User: What chemical problem does this site on the Pseudoalteromonas DUF2750 domain-containing protein pose for a binder?

Model: It mixes acidic side chains with hydrophobic patches, so a binder has to cover greasy surface without leaving nearby carboxylates short of water or polar partners. Every structure and outcome here is a prediction, with no measured affinity behind it.

User: The target sequence is: MNNSNDIEIESQLDSFCEQVREQQTLWLLSAPDGGVASVTSAYDDNKDVLLLWHSEALAQKQCVNEWQDYTAIDISLSEYFDELAPALHDDGVWVGVNWAEGACSELSAQSLVNALTD

The starting minibinder is: NLEKEKLKEAIRKKGEKFLKNPKSFTLEEKKELFVAARKLLGLSTKSVKELYERLVEAENSGESSNDKKTRLSRMIFIHRKKNAVRRALKIINQ

Predicted complex (target, then binder):
């Protein structure tokens, strides 16, 4: 009986993709030393999930605690398709969208490409 | 097995130091550590060796201050190195 959680997660992904298609921009958190904010997968302790947000405000809101010195930076949708997604695929790293309060929708970098080009 | 243990030993010796002070590593030491980490993770090293050489060449020749694409590529490369080493150390410490 976890249909409500699955529906909420799918709705989060749909909302993320709708906003990104409209704005043609993704946001990530960049560390001063060049890293990018990521978390361990909620489903696989050996998998890393690189975090993306559909807006600067959402990303900036997460600049607390371990990410307090991180900066929200934008990348274009074409930069995601051409640069970031292939690198993540090659590394076996997934993406997590709109992470907040310890949760996000996780998917492969290619599945996000597919969702954004639909 | 023996190959996996050799990789773990190489990463164990240098991985933590790299994450804390990457500047203390030569370019060849960084490449060797990155490749070892990817091998332990079961990831390909061919494309990464080519990417490493390309990004290092761009760094050595000077980055255009207004070229966002070059800055993104550098950020991704730095993240990929740190991420691979961190993930490899996690396996070693299991």
């Amino acid at each position: 009986m976890n249909n409500s959680n699955d529906i909420e997660i799918e709705s989060q992904l749909d909302s993320f993709c709708e906003q990104v298609r409209e704005q043609q921009t993704l946001w990530l958190l960049s560390a001063p030393d060049g890293g990018v904010a990521s978390v361990t997968s909620a489903y696989d302790d050996n998998k890393d999930v690189l975090l993306l947000w559909h807006s600067e405000a959402l990303a900036q809101k997460q600049c607390v605690n371990e990410w307090q010195d991180y900066t929200a930076i934008d990348i274009s949708l074409s930069e995601y398709f051409d640069e970031l997604a292939p690198a993540l695929h090659d590394d076996g790293v997934w993406v997590g969208v709109n992470w907040a309060e310890g949760a996000c929708s996780e998917l492969s970098a290619q599945s996000l490409v597919n969702a954004l080009t639909d | 097995n023996l190959e996996k243990e050799k990789l773990k030993e190489a990463i164990r010796k240098k991985g933590e130091k790299f994450l804390k002070n990457p500047k203390s590593f030569t370019l060849e030491e960084k490449k060797e550590l990155f490749v070892a980490a990817r091998k332990l993770l079961g990831l390909s090293t061919k494309s990464v060796k080519e990417l490493y050489e390309r990004l290092v060449e761009a760094e050595n020749s000077g980055e255009s201050s207004n070229d966002k694409k070059t800055r993104l590529s550098r950020m991704i490369f730095i993240h990929r190195k740190k991420n691979a080493v961190r993930r490899a150390l996690k396996i070693i410490n299991q």

Each trial edits the best design so far, the baseline. The first changes binder Lys68 to Arg and His79 to Phe. Lys68 pairs with target Asp74, and His79 hydrogen-bonds to the backbone of target Val36. What happens?

Model: The pair is predicted to be helpful and becomes the baseline. Arg68 keeps Asp74 and adds a salt bridge to target Glu79. Phe79 gives up the hydrogen bond but nestles against target Val36, Leu50 and Val93. Broader charge pairing and better hydrophobic cover may both contribute.

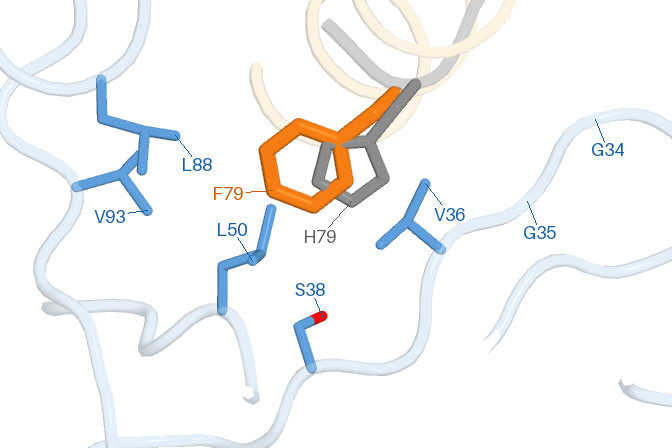
His79 to Phe near target Val36, Leu50 and Val93, with the old side chain gray, the new one orange and target residues blue. Dashes in these pictures mark polar contacts in a single prediction; the text counts only contacts that most of the models share.

User: What about Asn83 to Ile with Lys90 to Arg? They hydrogen-bond to target Asp48 and the Asp45 backbone, respectively.

Model: That is expected to hurt badly, so the baseline stays. Ile83 touches Asp48 but cannot hydrogen-bond to it, and Arg90 only grazes the target. Losing these polar links probably costs more than the added packing returns.

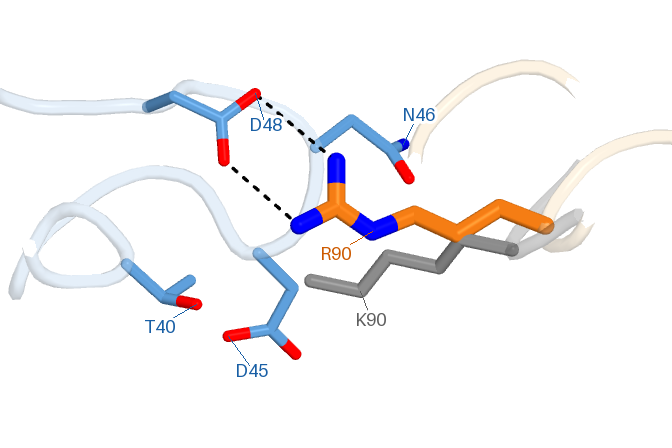
Lys90 to Arg near target Asp45, Asn46 and Asp48.

User: Next are Phe79 to Tyr and Arg87 to Lys. Phe79 covers the hydrophobic patch, while Arg87 touches target Asp48 and bonds to the Asp91 backbone.

Model: Together they are predicted to be harmful. Tyr79 loses target Val93, and Lys87 trades the backbone bond for a salt bridge with Asp48. Binder Asn83 and Gln94 also lose hydrogen bonds, suggesting that preserving ring and charge does not preserve the fit.

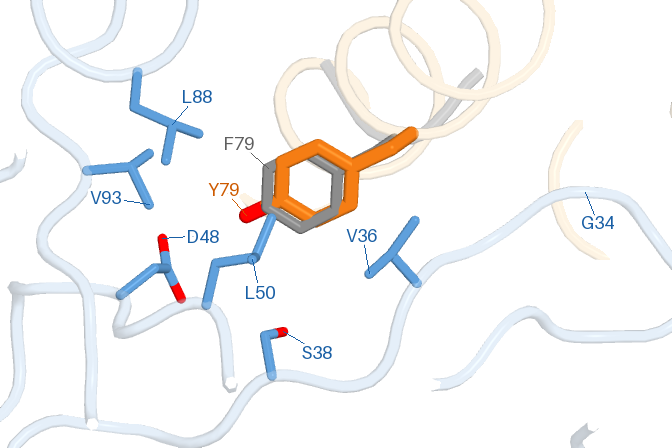
Phe79 to Tyr near target Val36, Leu50 and Val93.

User: And Ile76 to Met with Arg80 to His? Ile76 rests on target Glu83 and Leu84, and Arg80 touches target Ala87 and pairs with Asp91.

Model: The prediction is that they hurt a great deal. Met76 keeps the same partners, but His80 loses the salt bridge and touches target Leu88 instead. Shorter and mostly neutral, histidine seems a poor substitute, though its effect is not isolated.

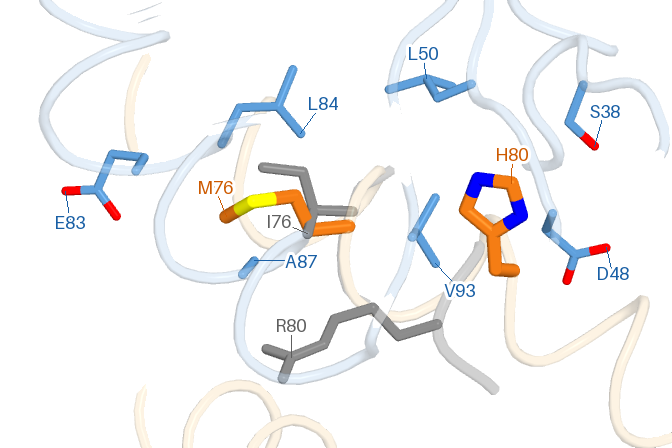
Arg80 to His and Ile76 to Met near target Glu83, Leu84 and Ala87.

User: Suppose Leu43, which lies against target Asp91, goes to Tyr, and Phe79 returns from its hydrophobic contacts to His.

Model: This is predicted to be very harmful. Tyr43 bonds to the backbone of target Asp90, while binder Arg38 loses its bond there. His79 retains only target Leu50, which fits the idea that the patch prefers a nonpolar ring.

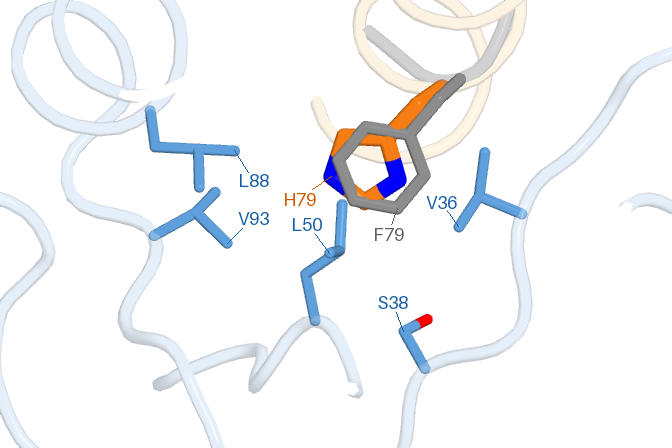
Phe79 to His near target Val36, Leu50 and Val93.

User: How do Asn83 to Tyr and Gln94 to Glu fare? They hydrogen-bond to target Asp48 and Asn46, respectively.

Model: They are expected to hurt severely. Tyr83 spreads across target Asp48, Asp91 and Val93, but both hydrogen bonds disappear, and Glu94 hardly reaches Asn46. Bulk may crowd this spot, and a new negative charge probably suits the acidic surroundings poorly.

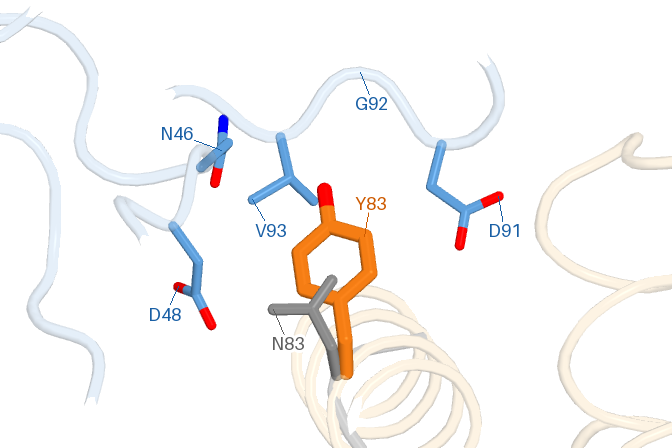
Asn83 to Tyr near target Asp48, Asp91 and Val93.

User: Then come Ser73 to Leu and Ile78 to Lys. Ser73 brushes target Glu83, and Ile78 sits against target Gly34.

Model: These edits are expected to help, and both join the baseline. Their own contacts change little and do not explain the gain. Elsewhere, binder Arg54 pairs with Glu83, and binder Met75 loses target Ile73. Leucine may steady the helix, and lysine may suit the target's negative charge.

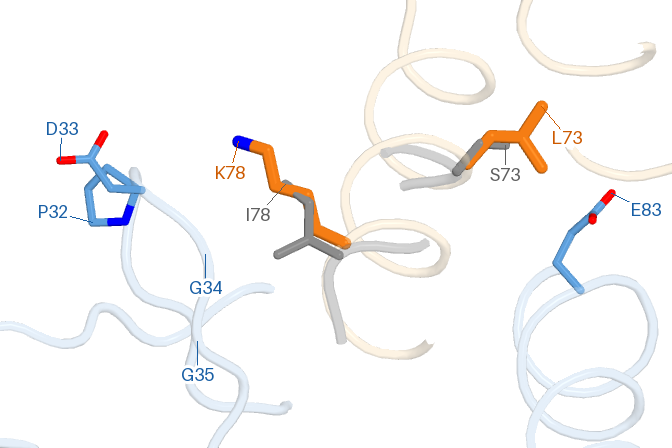
Ile78 to Lys and Ser73 to Leu near target Asp33, Gly34 and Glu83.

User: On this baseline, Phe79 touches target Val36 and Leu50, and Lys90 bonds to the target's Asp45 backbone. What of Phe79 to Tyr with Lys90 to His?

Model: The combination is predicted to be strongly harmful. The binder shifts, and although Tyr79 keeps both partners, His90 has no lasting contact. Histidine may be too short, and the tyrosine hydroxyl may be awkward to bury.

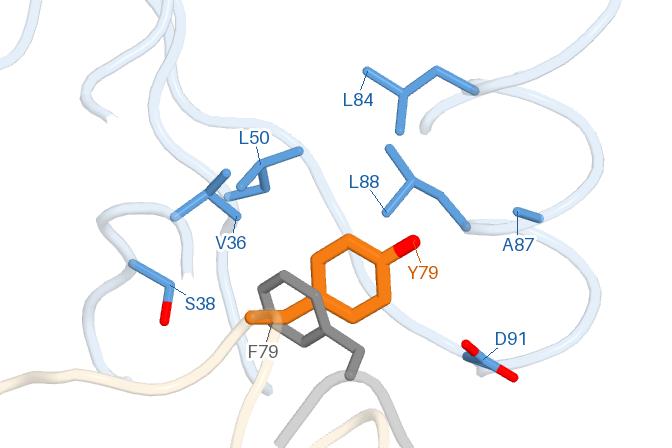
Phe79 to Tyr near target Val36 and Leu50, with the old binder overlaid on the new pose.

User: Consider Arg68 to Asp and Arg80 to Leu. Arg68 pairs with target Asp74 and Glu79, and Arg80 with target Asp90 and Asp91.

Model: Expect that to hurt considerably. Asp68 scarcely meets Glu79, and Leu80 still touches target Ala87 and Asp91 but has no charge to offer. The likely cause is lost salt bridges at both acidic clusters, plus repulsion from the new carboxylate.

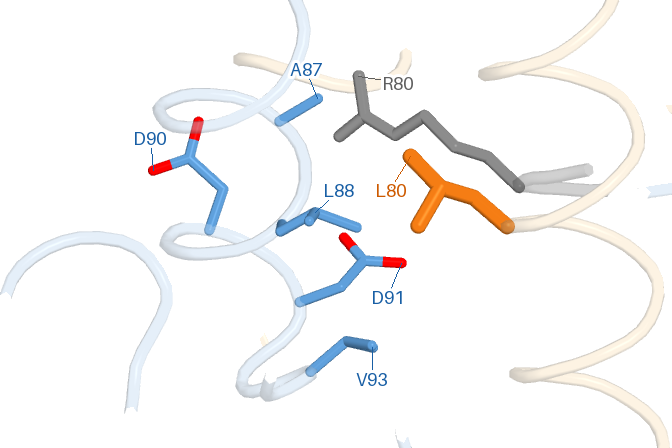
Arg80 to Leu near target Ala87, Asp90 and Asp91.

User: What about Glu3 to Thr, away from the interface, with Leu43 to Phe, where the leucine touches target Asp91?

Model: The pair is predicted to be harmful. Thr3 stays clear of the target and Phe43 still touches Asp91, so the contacts offer no explanation.

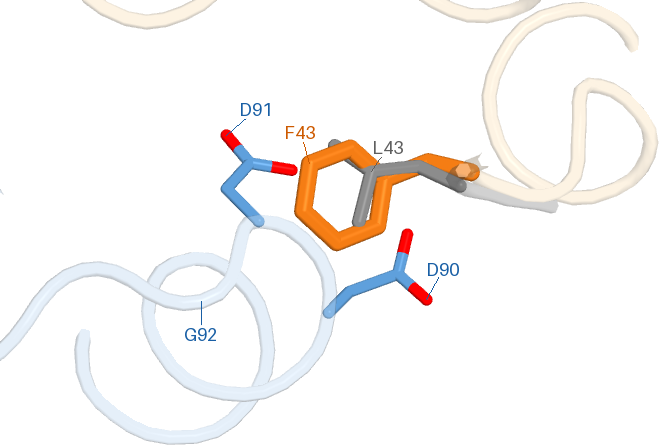
Leu43 to Phe near target Asp90, Asp91 and Gly92.

User: Now Arg38 to Val and Arg68 to Tyr. Arg38 pairs with target Asp90 and Asp91, and Arg68 with target Asp74 and Glu79.

Model: They are expected to hurt greatly, and the binder can no longer be placed reliably. New contacts cannot be trusted, but removing a positive partner from each cluster is a plausible cause.

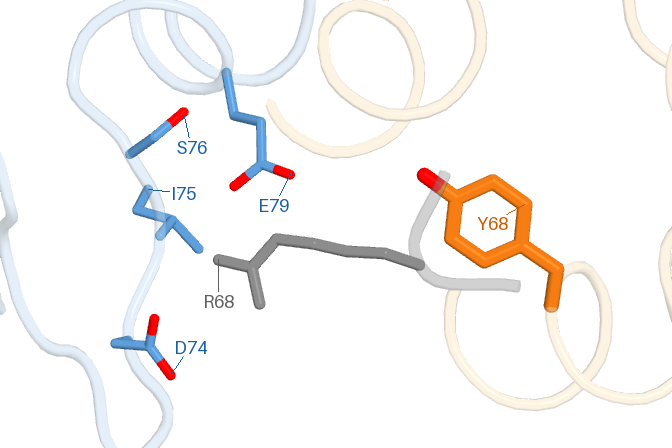
Arg68 to Tyr near target Asp74 and Glu79, with the variant overlaid on the earlier pose.

User: And Ser47 to Lys with Arg80 to Pro? Ser47 hydrogen-bonds to target Asp90, which Arg80 also engages along with Asp91.

Model: This is predicted to be highly harmful, leaving the binding arrangement uncertain. Proline removes the charge and lacks the backbone NH that a helix needs, so it may distort the main binding helix. The lysine's share is unknown.

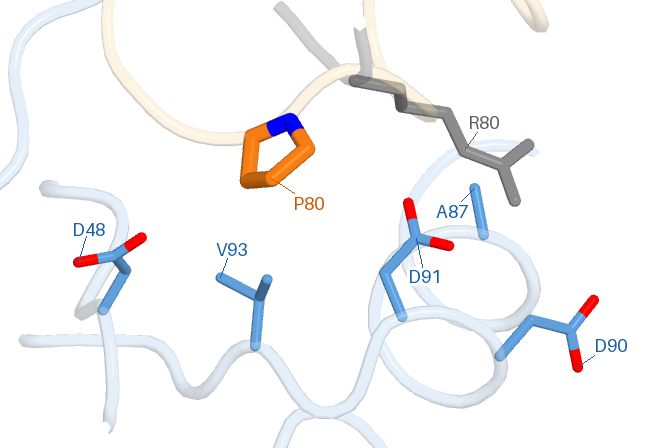
Arg80 to Pro near target Ala87, Asp90 and Asp91.

User: What follows from Phe79 to Ala and Arg87 to Met? Phe79 covers target Val36 and Leu50, while Arg87 touches target Asp48 and bonds to the Asp91 backbone.

Model: These are expected to hurt badly, and no dependable placement emerges. Alanine presumably leaves the hydrophobic patch uncovered, while methionine cannot donate arginine's hydrogen bond.

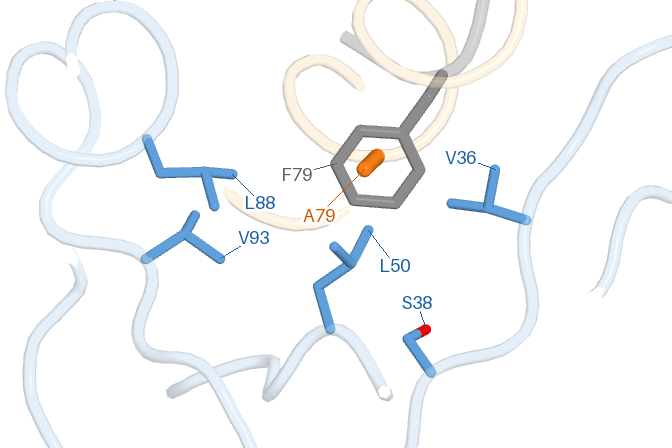
Phe79 to Ala near target Val36, Leu50 and Leu88.

User: Take Phe79 to Met, at that same patch, with Gln94 to Arg, where the glutamine bonds to target Asn46.

Model: The edits are predicted to be very harmful, with the docking left in doubt. Flexible methionine may not reproduce a flat ring's fit, and arginine may disturb the Asn46 bond. Added positive charge is evidently no guarantee of improvement.

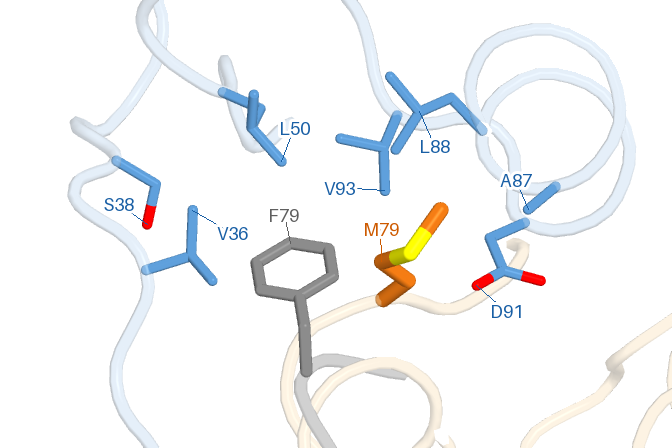
Phe79 to Met near target Val36 and Leu50, with the variant overlaid on the earlier pose.

User: How about Arg38 to Gln and Lys90 to His? Arg38 engages target Asp90 and Asp91, and Lys90 the target's Asp45 backbone.

Model: They are expected to hurt heavily. Neither new residue holds on to the target, the binder moves, and its Arg68 and Asn83 lose hydrogen bonds. The long, charged originals may help fix its orientation.

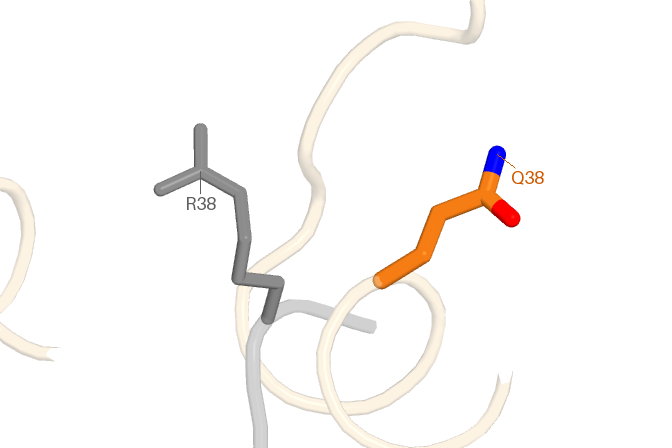
Arg38 to Gln, with the old binder overlaid on the new pose and no target residue close enough to draw.

User: Next, Lys23 to Leu and Arg68 to Asp. Lys23 has no regular target partner, while Arg68 bridges target Asp74 and Glu79.

Model: The result is predicted to be severely harmful, with no trustworthy complex. Asp68 would face like charges, making it the likelier culprit, although Leu23 also removes a positive charge.

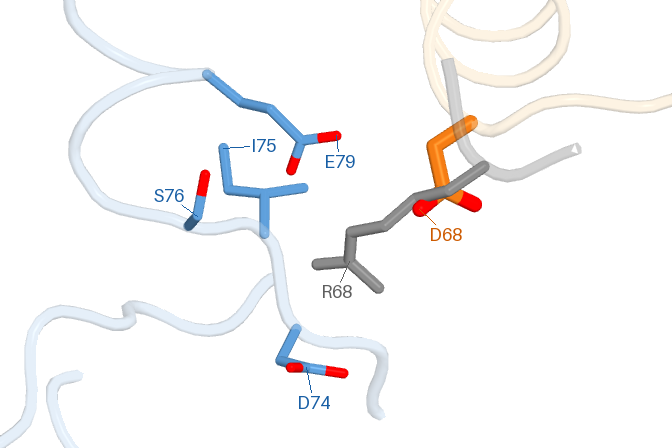
Arg68 to Asp near target Asp74 and Glu79.

User: What of Phe79 to Ile and Arg86 to Pro? Phe79 lies on target Val36 and Leu50, and Arg86 pairs with target Asp48.

Model: Together they are expected to hurt a lot, and the binder's position becomes unclear. Proline removes the salt bridge and may bend the helix, so this says little about isoleucine alone.

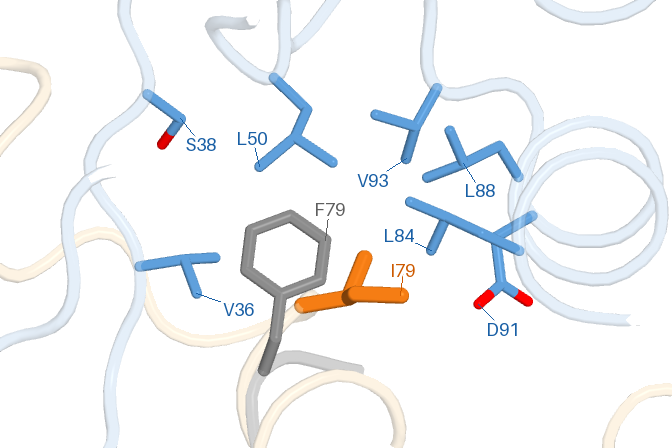
Phe79 to Ile near target Val36, Leu50 and Leu88.

User: And Arg80 to Phe with Arg87 to Phe? Arg80 pairs with target Asp90 and Asp91, and Arg87 contacts target Asp48 and the Asp91 backbone.

Model: That is predicted to be strongly harmful, again without a reliable placement. The rings would probably shield carboxylates from water while supplying neither charge nor hydrogen bonds.

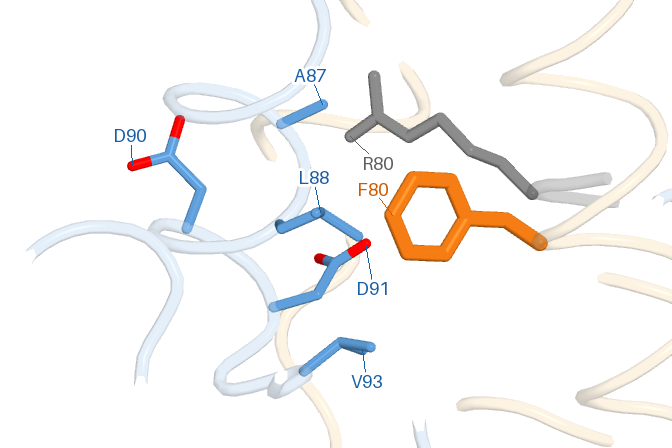
Arg80 to Phe near target Ala87, Asp90 and Asp91.

User: How do Leu73 to Arg and Arg80 to His compare? Leu73 skims target Glu83, and Arg80 pairs with target Asp90 and Asp91.

Model: They are expected to hurt greatly, and the modelled complex is unreliable. A new arginine near Glu83 apparently cannot make up for losing the one beside the aspartates, and may be unfavorable itself.

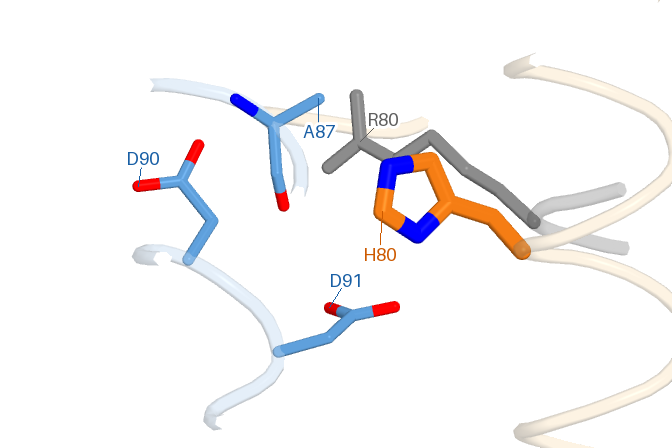
Arg80 to His near target Ala87, Asp90 and Asp91.

User: Which design is best overall?

Model: The baseline from the seventh trial, carrying Lys68 to Arg, Ser73 to Leu, Ile78 to Lys and His79 to Phe. It is predicted to improve on the start, and its interface is modelled with confidence.

Its sequence is: NLEKEKLKEAIRKKGEKFLKNPKSFTLEEKKELFVAARKLLGLSTKSVKELYERLVEAENSGESSNDRKTRLLRMIFKFRKKNAVRRALKIINQ

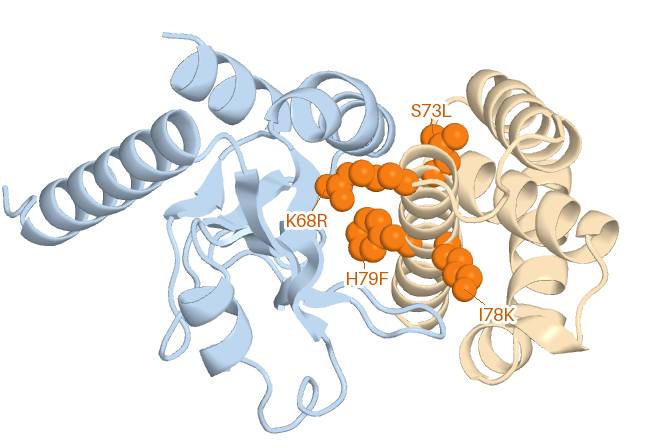
The whole final complex, with the target pale blue, the binder pale orange and side chains that differ from the start as orange spheres.

User: So what does this target want from a binder?

Model: The predictions favor a helix with a hydrophobic center and long, positive side chains around it, though paired edits leave individual contributions uncertain. At the center, binder Phe79 covers target Val36 and Leu50, supported by binder Met75 and Ile76. Binder Arg68 serves target Asp74 and Glu79, while binder Arg38 and Arg80 serve target Asp90 and Asp91. Binder Asn83, Arg86 and Arg87 meet target Asp48, and binder Lys90 and Gln94 hydrogen-bond to the loop at target Asp45 and Asn46. Binder Leu73 and Lys78 are favored as a pair.

The predictions argue against neutral or acidic replacements for the arginines at 38, 68 and 80, prolines in the binding helix, bulkier residues at 43 or 83, and exchanging the phenylalanine at 79 for a more polar ring or a nonaromatic side chain.